# Replacements in a minibinder against a glycine cleavage system repressor

The target is a bacterial glycine cleavage system transcriptional repressor. Its binding site consists mostly of β-strands, with adjoining loops.

Target sequence: MQHLVLTVIAPDQPGLVERVAQCIAAHGGNWLESRMSRMAGQFAGILRVAVPAEGYDELVEGLQGLADQGIRVLLAESGIEPSCNWKPIHLDLVGNDRPGIVRDITRLLAEHGVNLERLTTEVLPAPMSSEPLFHAEAVLAVPLTLPLEQLQQRLEALADDLMVELNFHSGE

Starting binder, a helical protein of 67 residues: SPMSEEEMEEEIRWHLNAFAELFPHYSEEDRRIIIELVREIIAENEDNPVIVALGRSILAMMEEAMQ

Structure prediction before any mutation:
Amino acid sequence: MQHLVLTVIAPDQPGLVERVAQCIAAHGGNWLESRMSRMAGQFAGILRVAVPAEGYDELVEGLQGLADQGIRVLLAESGIEPSCNWKPIHLDLVGNDRPGIVRDITRLLAEHGVNLERLTTEVLPAPMSSEPLFHAEAVLAVPLTLPLEQLQQRLEALADDLMVELNFHSGE
Amino acid sequence: SPMSEEEMEEEIRWHLNAFAELFPHYSEEDRRIIIELVREIIAENEDNPVIVALGRSILAMMEEAMQ
């Protein structure tokens, strides 16, 4: 058995899903997981199909032939599965050293599903001030599903409450 | 049953990220089809800053990957 990951794109039309399913069944395939929705005036989604190795080429040809009906089926390589990936975001923070800065920041990150990949902290003397400075540099693993603007707004609000300066920039 | 605006936004975000992950594994012709779909999603959701921001970020990555 081989697995196919398919992207289906078609104008919304009656019987769309039935036609894709019938094509799959007619070529010995089995419809497994799928997630489909209306997007941009079209019906689009991702579908996993299992098929015997000897039926693979015929199924692929049958699916591609659905283009005659306005149904585009795009193939990814066998064994590829989409996952929710993350991107690195760099955080730099400076302010007066106070208890709970790291705890409050890491709690906010956890509440938003953001993983802390790297953290370095230090307390520095401030030559022109009687209070020591807290400096932190962090690399955040931010899910691609989380808008960076939303995360930035929440971190800036927390930084204001902690009276720290925060700088925020995407990787590299 | 009808989806809430929040549920529709979540569906679009999930699919945009999935298209971005699958993108290197499509043929060149299929990559162009995905790019056009992403452009259409952005245009249809111009009132939603979350979708616009994510869609533009993903589109930039896709266009860079086309070399």

Every structure here, and every gain, loss or tie, is a computed estimate rather than a measurement. Each design makes replacements in the current lead, initially the starting binder, and is compared with it. Replacements carry forward only when a design becomes the lead.

## Glu11Asp and Phe19Ile

In binder helix 1, Glu11 forms a salt bridge with target Arg35, and Phe19 lies against target Thr7 and Ile46. Predicted binding is reduced. The pose shifts, and Asp11 keeps the bridge and hydrogen-bonds to target Ser37. Ile19 makes no lasting contact, so losing the ring is the likelier cause.

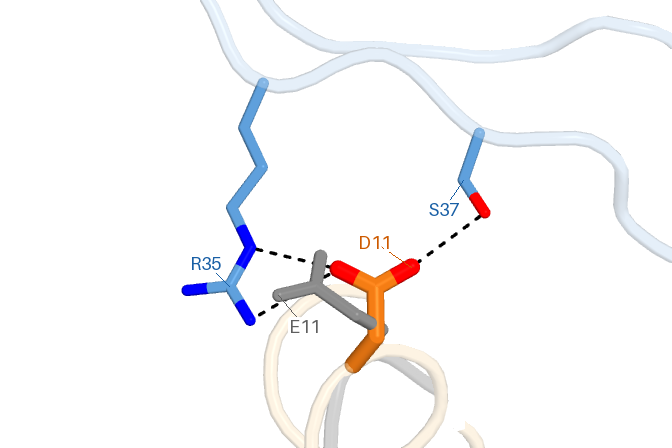
Glu11Asp beside target Arg35 and Ser37, with the old side chain gray, the new one orange and target residues blue. Each close-up shows one of several predicted models, with close polar atoms joined by dashes; the text follows the consensus of the predictions, so the two can differ.

## Ile12Phe, Leu37Met and Glu40Gly

Binder Ile12 touches target Met39; in helix 2, Leu37 touches target Ile9 and Glu40 hydrogen-bonds to target Gln42. Predicted binding is essentially unchanged. Phe12 and Met37 both meet target Met39, while Gly40 gives up the hydrogen bond, which may matter little.

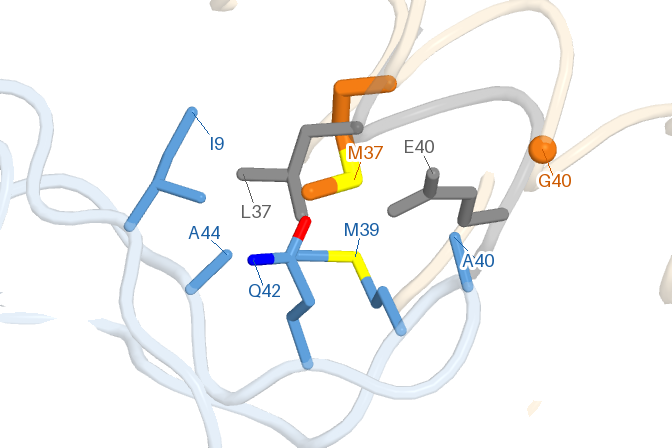
Leu37Met and Glu40Gly with target Ile9, Met39 and Gln42.

## Glu21Leu and Leu54Ala

Neither binder Glu21, in helix 1, nor Leu54, in helix 3, contacts the target consistently. The design scores about level with the lead. Leu21 reaches target Leu116, Glu117 and Arg118, outside the main site, with no evident benefit.

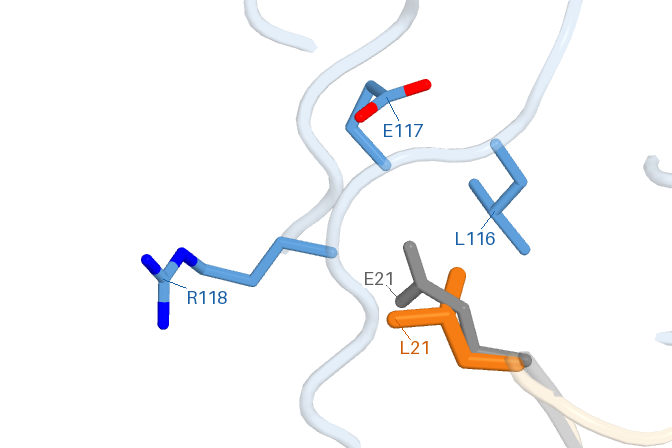
Glu21Leu near target Leu116, Glu117 and Arg118.

## Glu11Leu and Leu37Val

Binder Glu11 pairs with target Arg35, and Leu37 rests on target Ile9. This design is inferior by the score. Leu11 touches Arg35 but cannot pair with its charge, and Val37 offers Ile9 a smaller side chain; either could be responsible.

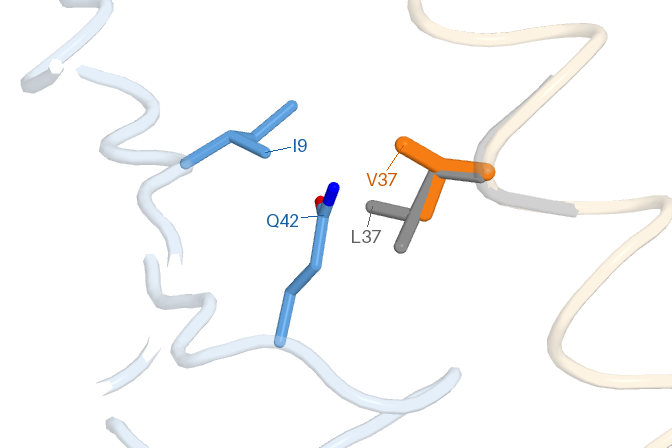
Leu37Val with target Ile9 and Gln42.

## Phe19Tyr and Glu40Gly

Binder Phe19 covers target Thr7 and Ile46, and Glu40 bonds to target Gln42. Predicted binding stays about the same. Tyr19 preserves the ring's contacts, and the Gln42 bond again appears dispensable.

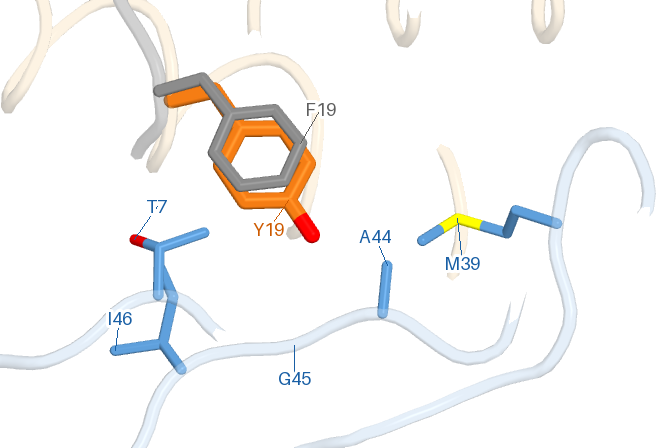
Phe19Tyr with target Thr7 and Ile46.

## Ile41His and Leu54Arg

Binder Ile41, in helix 2, leans on target Met39, while Leu54 has no regular partner. The pair reduces predicted binding. His41 and Arg54 add hydrogen bonds to the target's Ala40 backbone and Asn115, but binder His15 loses Met39. A polar ring may suit that methionine less than isoleucine does.

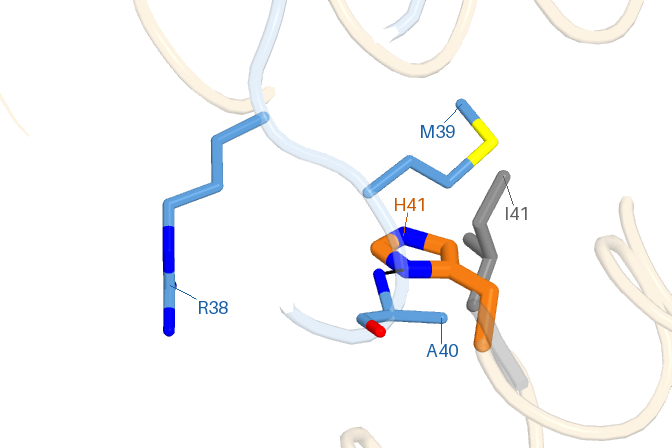
Ile41His beside target Met39 and Ala40.

## Leu37Phe and Ser57Arg

Binder Leu37 touches target Ile9, and Ser57, in helix 3, has no stable contact. Predicted binding is improved, and this design becomes the current lead. Phe37 spans target Ile9, Met39, Gln42 and Ala44. Since Arg57 finds no partner, the broad ring on this largely nonpolar patch probably explains the gain.

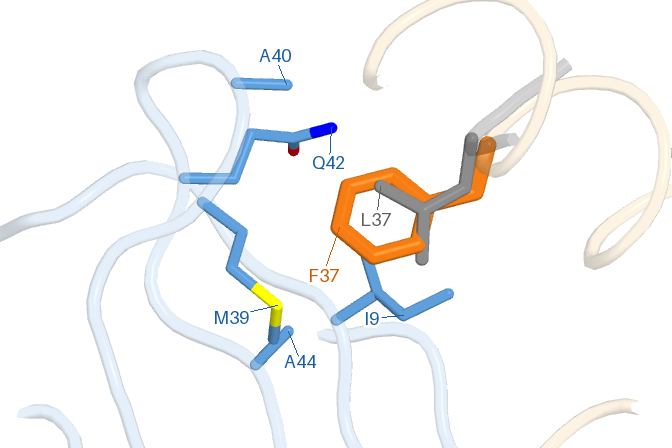
Leu37Phe with target Ile9, Met39, Gln42 and Ala44.

## Phe19Ala and Tyr26Asp

Binder Phe19 sits on target Thr7 and Ile46. Tyr26, in the loop after helix 1, hydrogen-bonds to Thr7 and touches target Leu74, Leu75 and Ala76. The design is far inferior by the score. No reliable binding arrangement emerges, plausibly because two rings are removed and a charge is introduced near leucines.

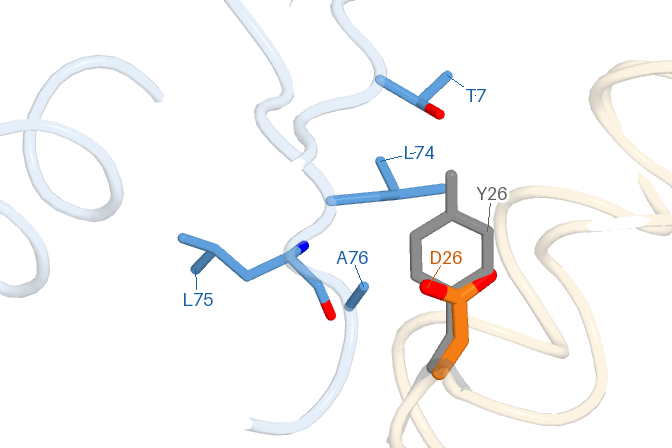
Tyr26Asp laid onto the lead's pose, with target Thr7, Leu74, Leu75 and Ala76.

## His15Phe and Glu44Asp

Binder His15, in helix 1, hydrogen-bonds to the target's Arg35 backbone and touches Met39; Glu44, in helix 2, touches target Ala40. The design is superior by the score and takes the lead. Asp44 keeps its predecessor's contact, while Phe15 spreads over target Arg35 to Ser37, Met39, and Ala44 to Ile46. Wider nonpolar packing seemingly outweighs the lost hydrogen bond.

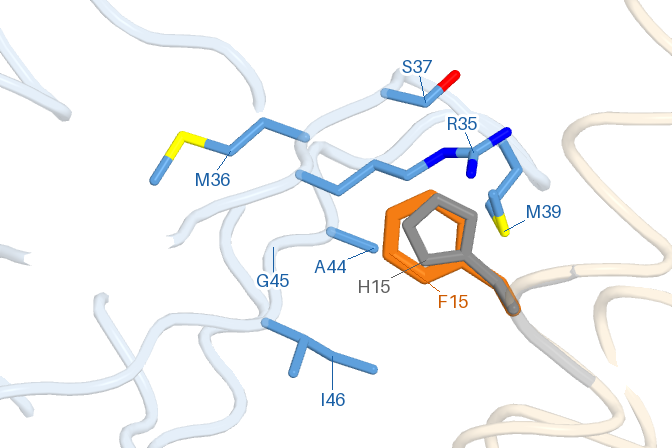
His15Phe with target Arg35, Met39 and Ile46.

## Arg13Met and Val50Ala

Binder Arg13, in helix 1, and Val50, in helix 3, lack persistent target contacts. Predicted binding hardly moves. The new residues also lack them, which probably explains the tie.

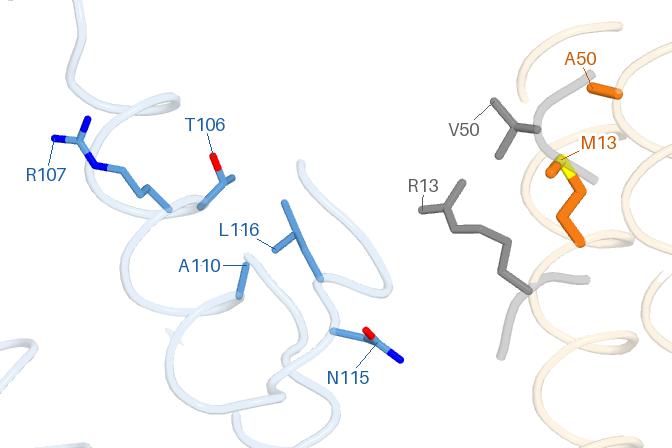
Arg13Met and Val50Ala, shown with target Thr106, Arg107 and Leu116.

## Glu11Phe and Phe15Trp

Binder Glu11 pairs with target Arg35, and Phe15 covers the adjacent strands. Predicted binding is sharply reduced. The complex cannot be modelled with confidence. The salt bridge is no longer possible, and tryptophan may be too bulky at position 15.

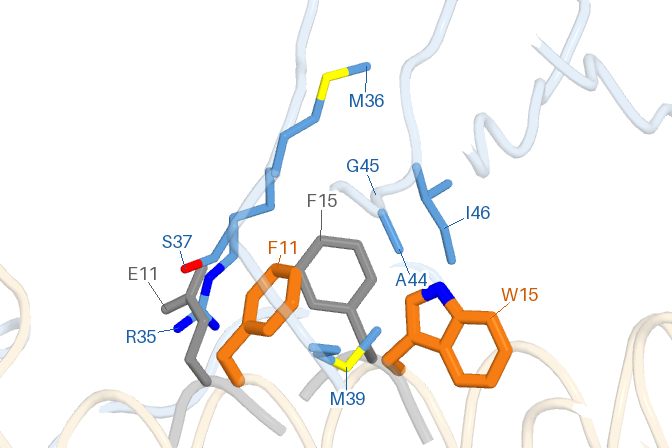
Phe15Trp and Glu11Phe with target Arg35, Ser37 and Met39.

## Phe19Trp, Glu21Arg and Glu40Leu

Binder Phe19 touches target Thr7 and Ile46, while Glu21 and Glu40 hydrogen-bond to target Ser83 and Gln42, respectively. Predicted binding is improved, making this the current lead. Trp19 keeps the old contacts, adds target Met39 and Ala44, and hydrogen-bonds to Thr7. Arg21 and Leu40 only graze the target, so the larger ring with its NH donor is the likely contributor.

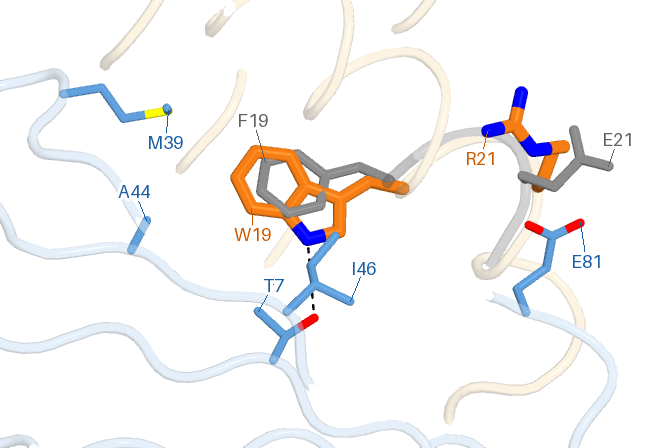
Phe19Trp and Glu21Arg with target Thr7, Met39, Ile46 and Glu81.

## Phe15Leu and Phe37Tyr

Binder Phe15 and Phe37 both touch target Met39, within their broader patches. By the score, the design is greatly inferior. Leu15 loses target Arg35 to Ser37, Tyr37 trades Met39 and Ala44 for Arg72, and binder Trp19 also leaves Met39 and Ala44. The central packing appears to loosen.

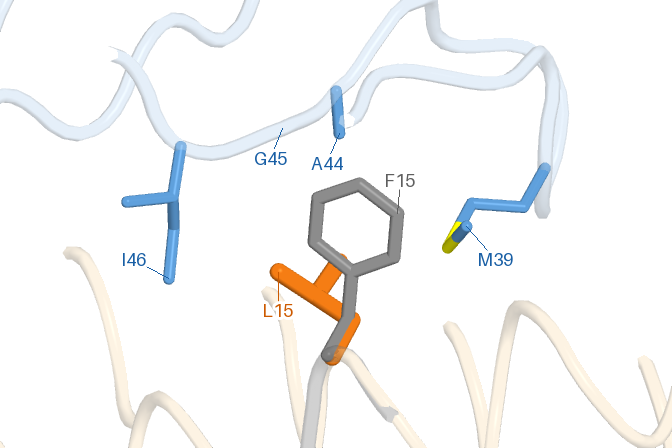
Phe15Leu with target Met39, Gly45 and Ile46.

## Met8Gln and Tyr26Met

Binder Met8, in helix 1, brushes target Arg38; Tyr26 bonds to target Thr7 and lies along Leu74 to Ala76. This design is superior by the score and becomes the lead. Gln8 has no regular contact, Met26 only skims the target, and binder Leu22 gains target Ala76. These contacts do not readily explain the gain.

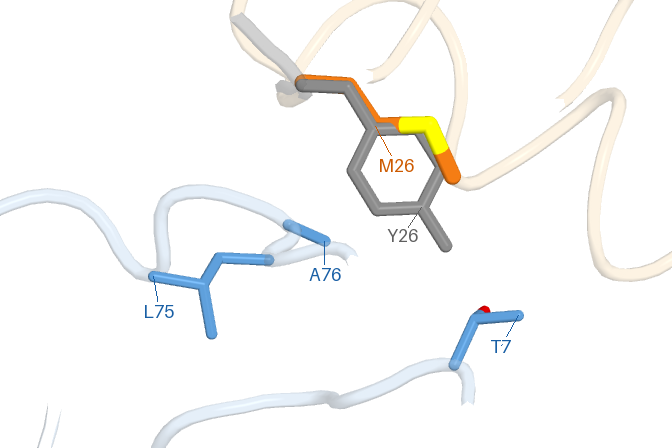
Tyr26Met with target Thr7, Leu75 and Ala76.

## Asp30Ile, Leu40Tyr and Glu44's successor Asp44Trp

In binder helix 2, Asp30 touches target Leu74 and hydrogen-bonds to the Leu75 backbone, while Leu40 grazes target Ala40 and Asp44 rests on it. Predicted binding falls steeply. Tyr40 and Trp44 both engage Ala40, but Ile30 lacks the backbone bond, and binder Leu22 and His25 lose target Ala76. Weaker anchoring along that strand may be responsible.

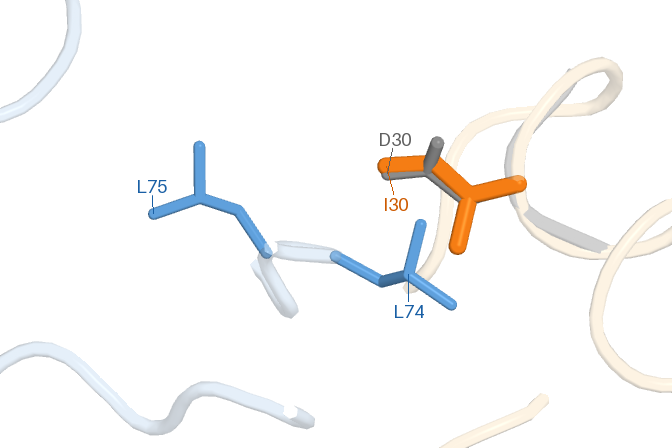
Asp30Ile with target Leu74 and Leu75.

## Arg21Gln and Ile34Leu

Binder Arg21 has no consistent partner, and Ile34, in helix 2, touches target Leu74. Predicted binding is effectively unchanged. Leu34 keeps that contact, and Gln21 forms hydrogen bonds to target Ser83, perhaps too peripheral to matter.

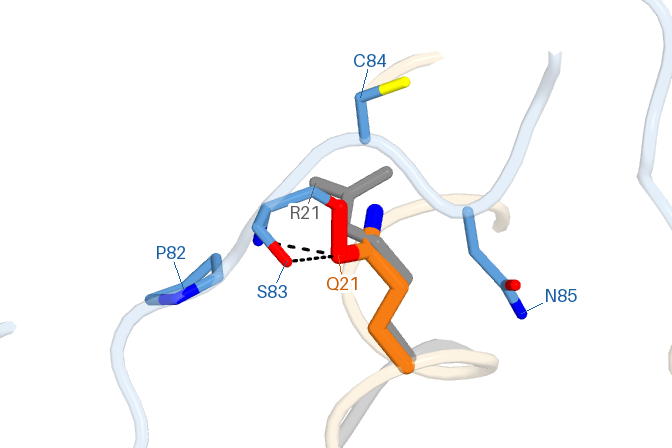
Arg21Gln near target Pro82, Ser83 and Cys84.

## Trp14Gln and His25Tyr

In binder helix 1, Trp14 lies against target Arg35 and Ile46; His25 touches target Ala76 and shares a backbone hydrogen bond with Glu77. The result is inferior by the score. Tyr25 retains both interactions, whereas Gln14 disengages and binder Leu22 loses Ile46. This points to the missing tryptophan.

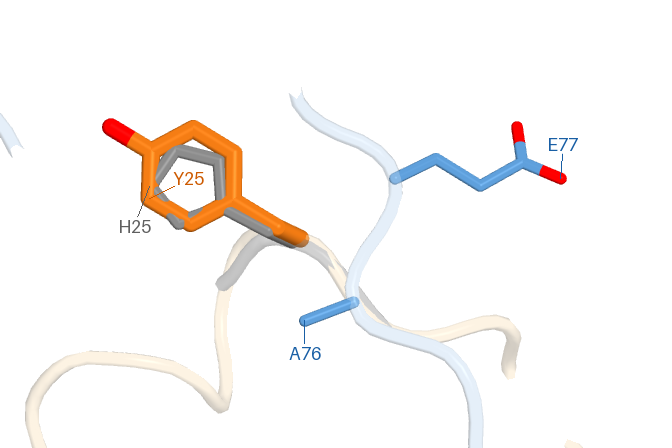
His25Tyr with target Ala76 and Glu77.

## Glu11Gln and Phe37Pro

Binder Glu11 bridges to target Arg35, and Phe37 spans target Ile9, Met39, Gln42 and Ala44. Predicted binding is greatly reduced. Gln11 offers only an uncharged hydrogen bond, and Pro37 retains only Ile9. Proline may also distort helix 2.

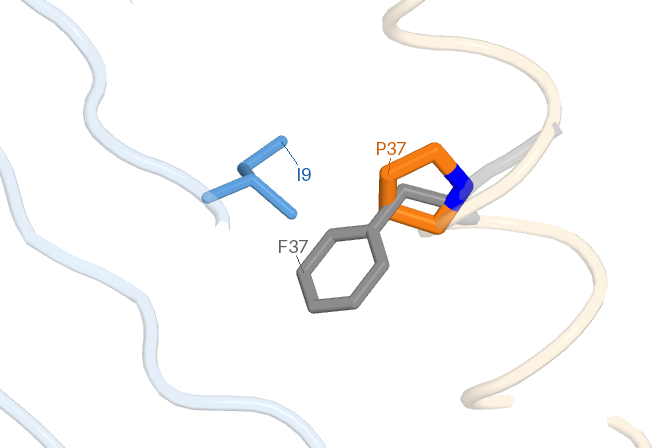
Phe37Pro beside target Ile9.

## Phe15Tyr and Leu22Met

Binder Phe15 covers the strands bearing target Arg35 and Ile46, and Leu22, in helix 1, touches target Val5, Ile46 and Ala76. The design is inferior by the score. Both replacements keep their contacts, and Tyr15 adds hydrogen bonds to the target's Arg35 and Met36 backbone. The contacts leave the loss unexplained, though burying a hydroxyl could be costly.

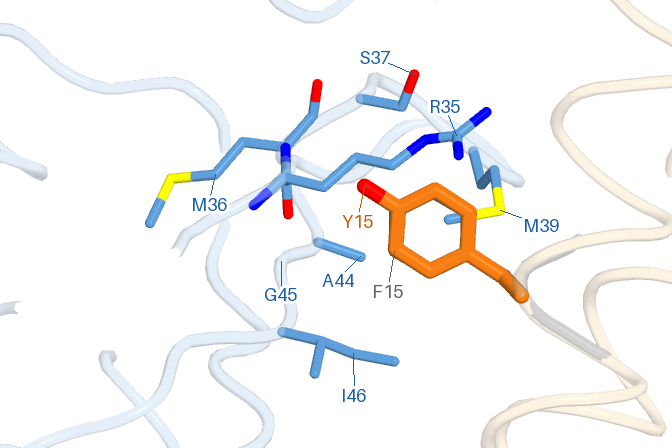
Phe15Tyr with target Arg35, Met36 and Ile46.

## The best design overall

The lead established by Met8Gln and Tyr26Met is best. It also carries His15Phe, Phe19Trp, Glu21Arg, Leu37Phe, Glu40Leu, Glu44Asp and Ser57Arg. It is far superior to the start by the score, and its interface is predicted with confidence.

Final sequence: SPMSEEEQEEEIRWFLNAWARLFPHMSEEDRRIIIEFVRLIIADNEDNPVIVALGRRILAMMEEAMQ

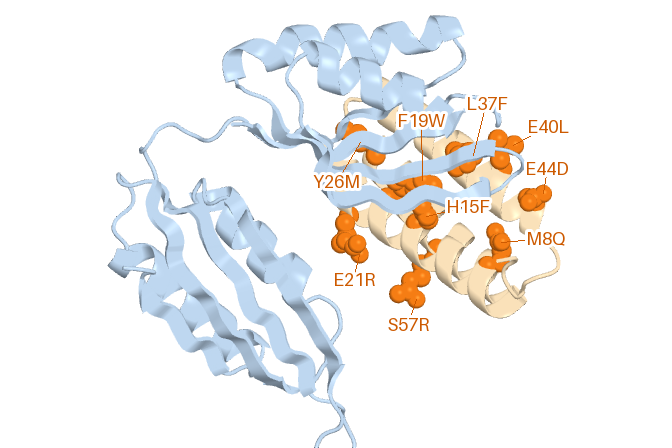
The final complex, with the target pale blue, the binder pale orange and side chains differing from the start as orange spheres.

## What this target wants from a binder

Because replacements come in groups, individual preferences are inferred. The predictions favor an aromatic cluster on the target's strands: binder Phe15 across target Arg35, Met39 and Ile46, Trp19 at target Thr7, and Phe37 over target Ile9 and Met39, with Trp14 against target Arg35 and Ile46.

Around this cluster, they favor nonpolar binder residues at 22, 33, 34 and 41, covering target Val5, Leu74 and Met39. The best design also keeps polar anchors from binder Glu11 to target Arg35, Asp30 to the target's Leu75 backbone, and His25 to its Glu77 backbone.

Designs fare worse with small or aliphatic residues at binder position 19; leucine, tyrosine or tryptophan replacing Phe15; valine, tyrosine or proline at 37; or loss of Glu11 or Trp14. Extra hydrogen bonds and peripheral contacts do not reliably improve predicted binding, which seems to depend more on well-fitted rings at the center.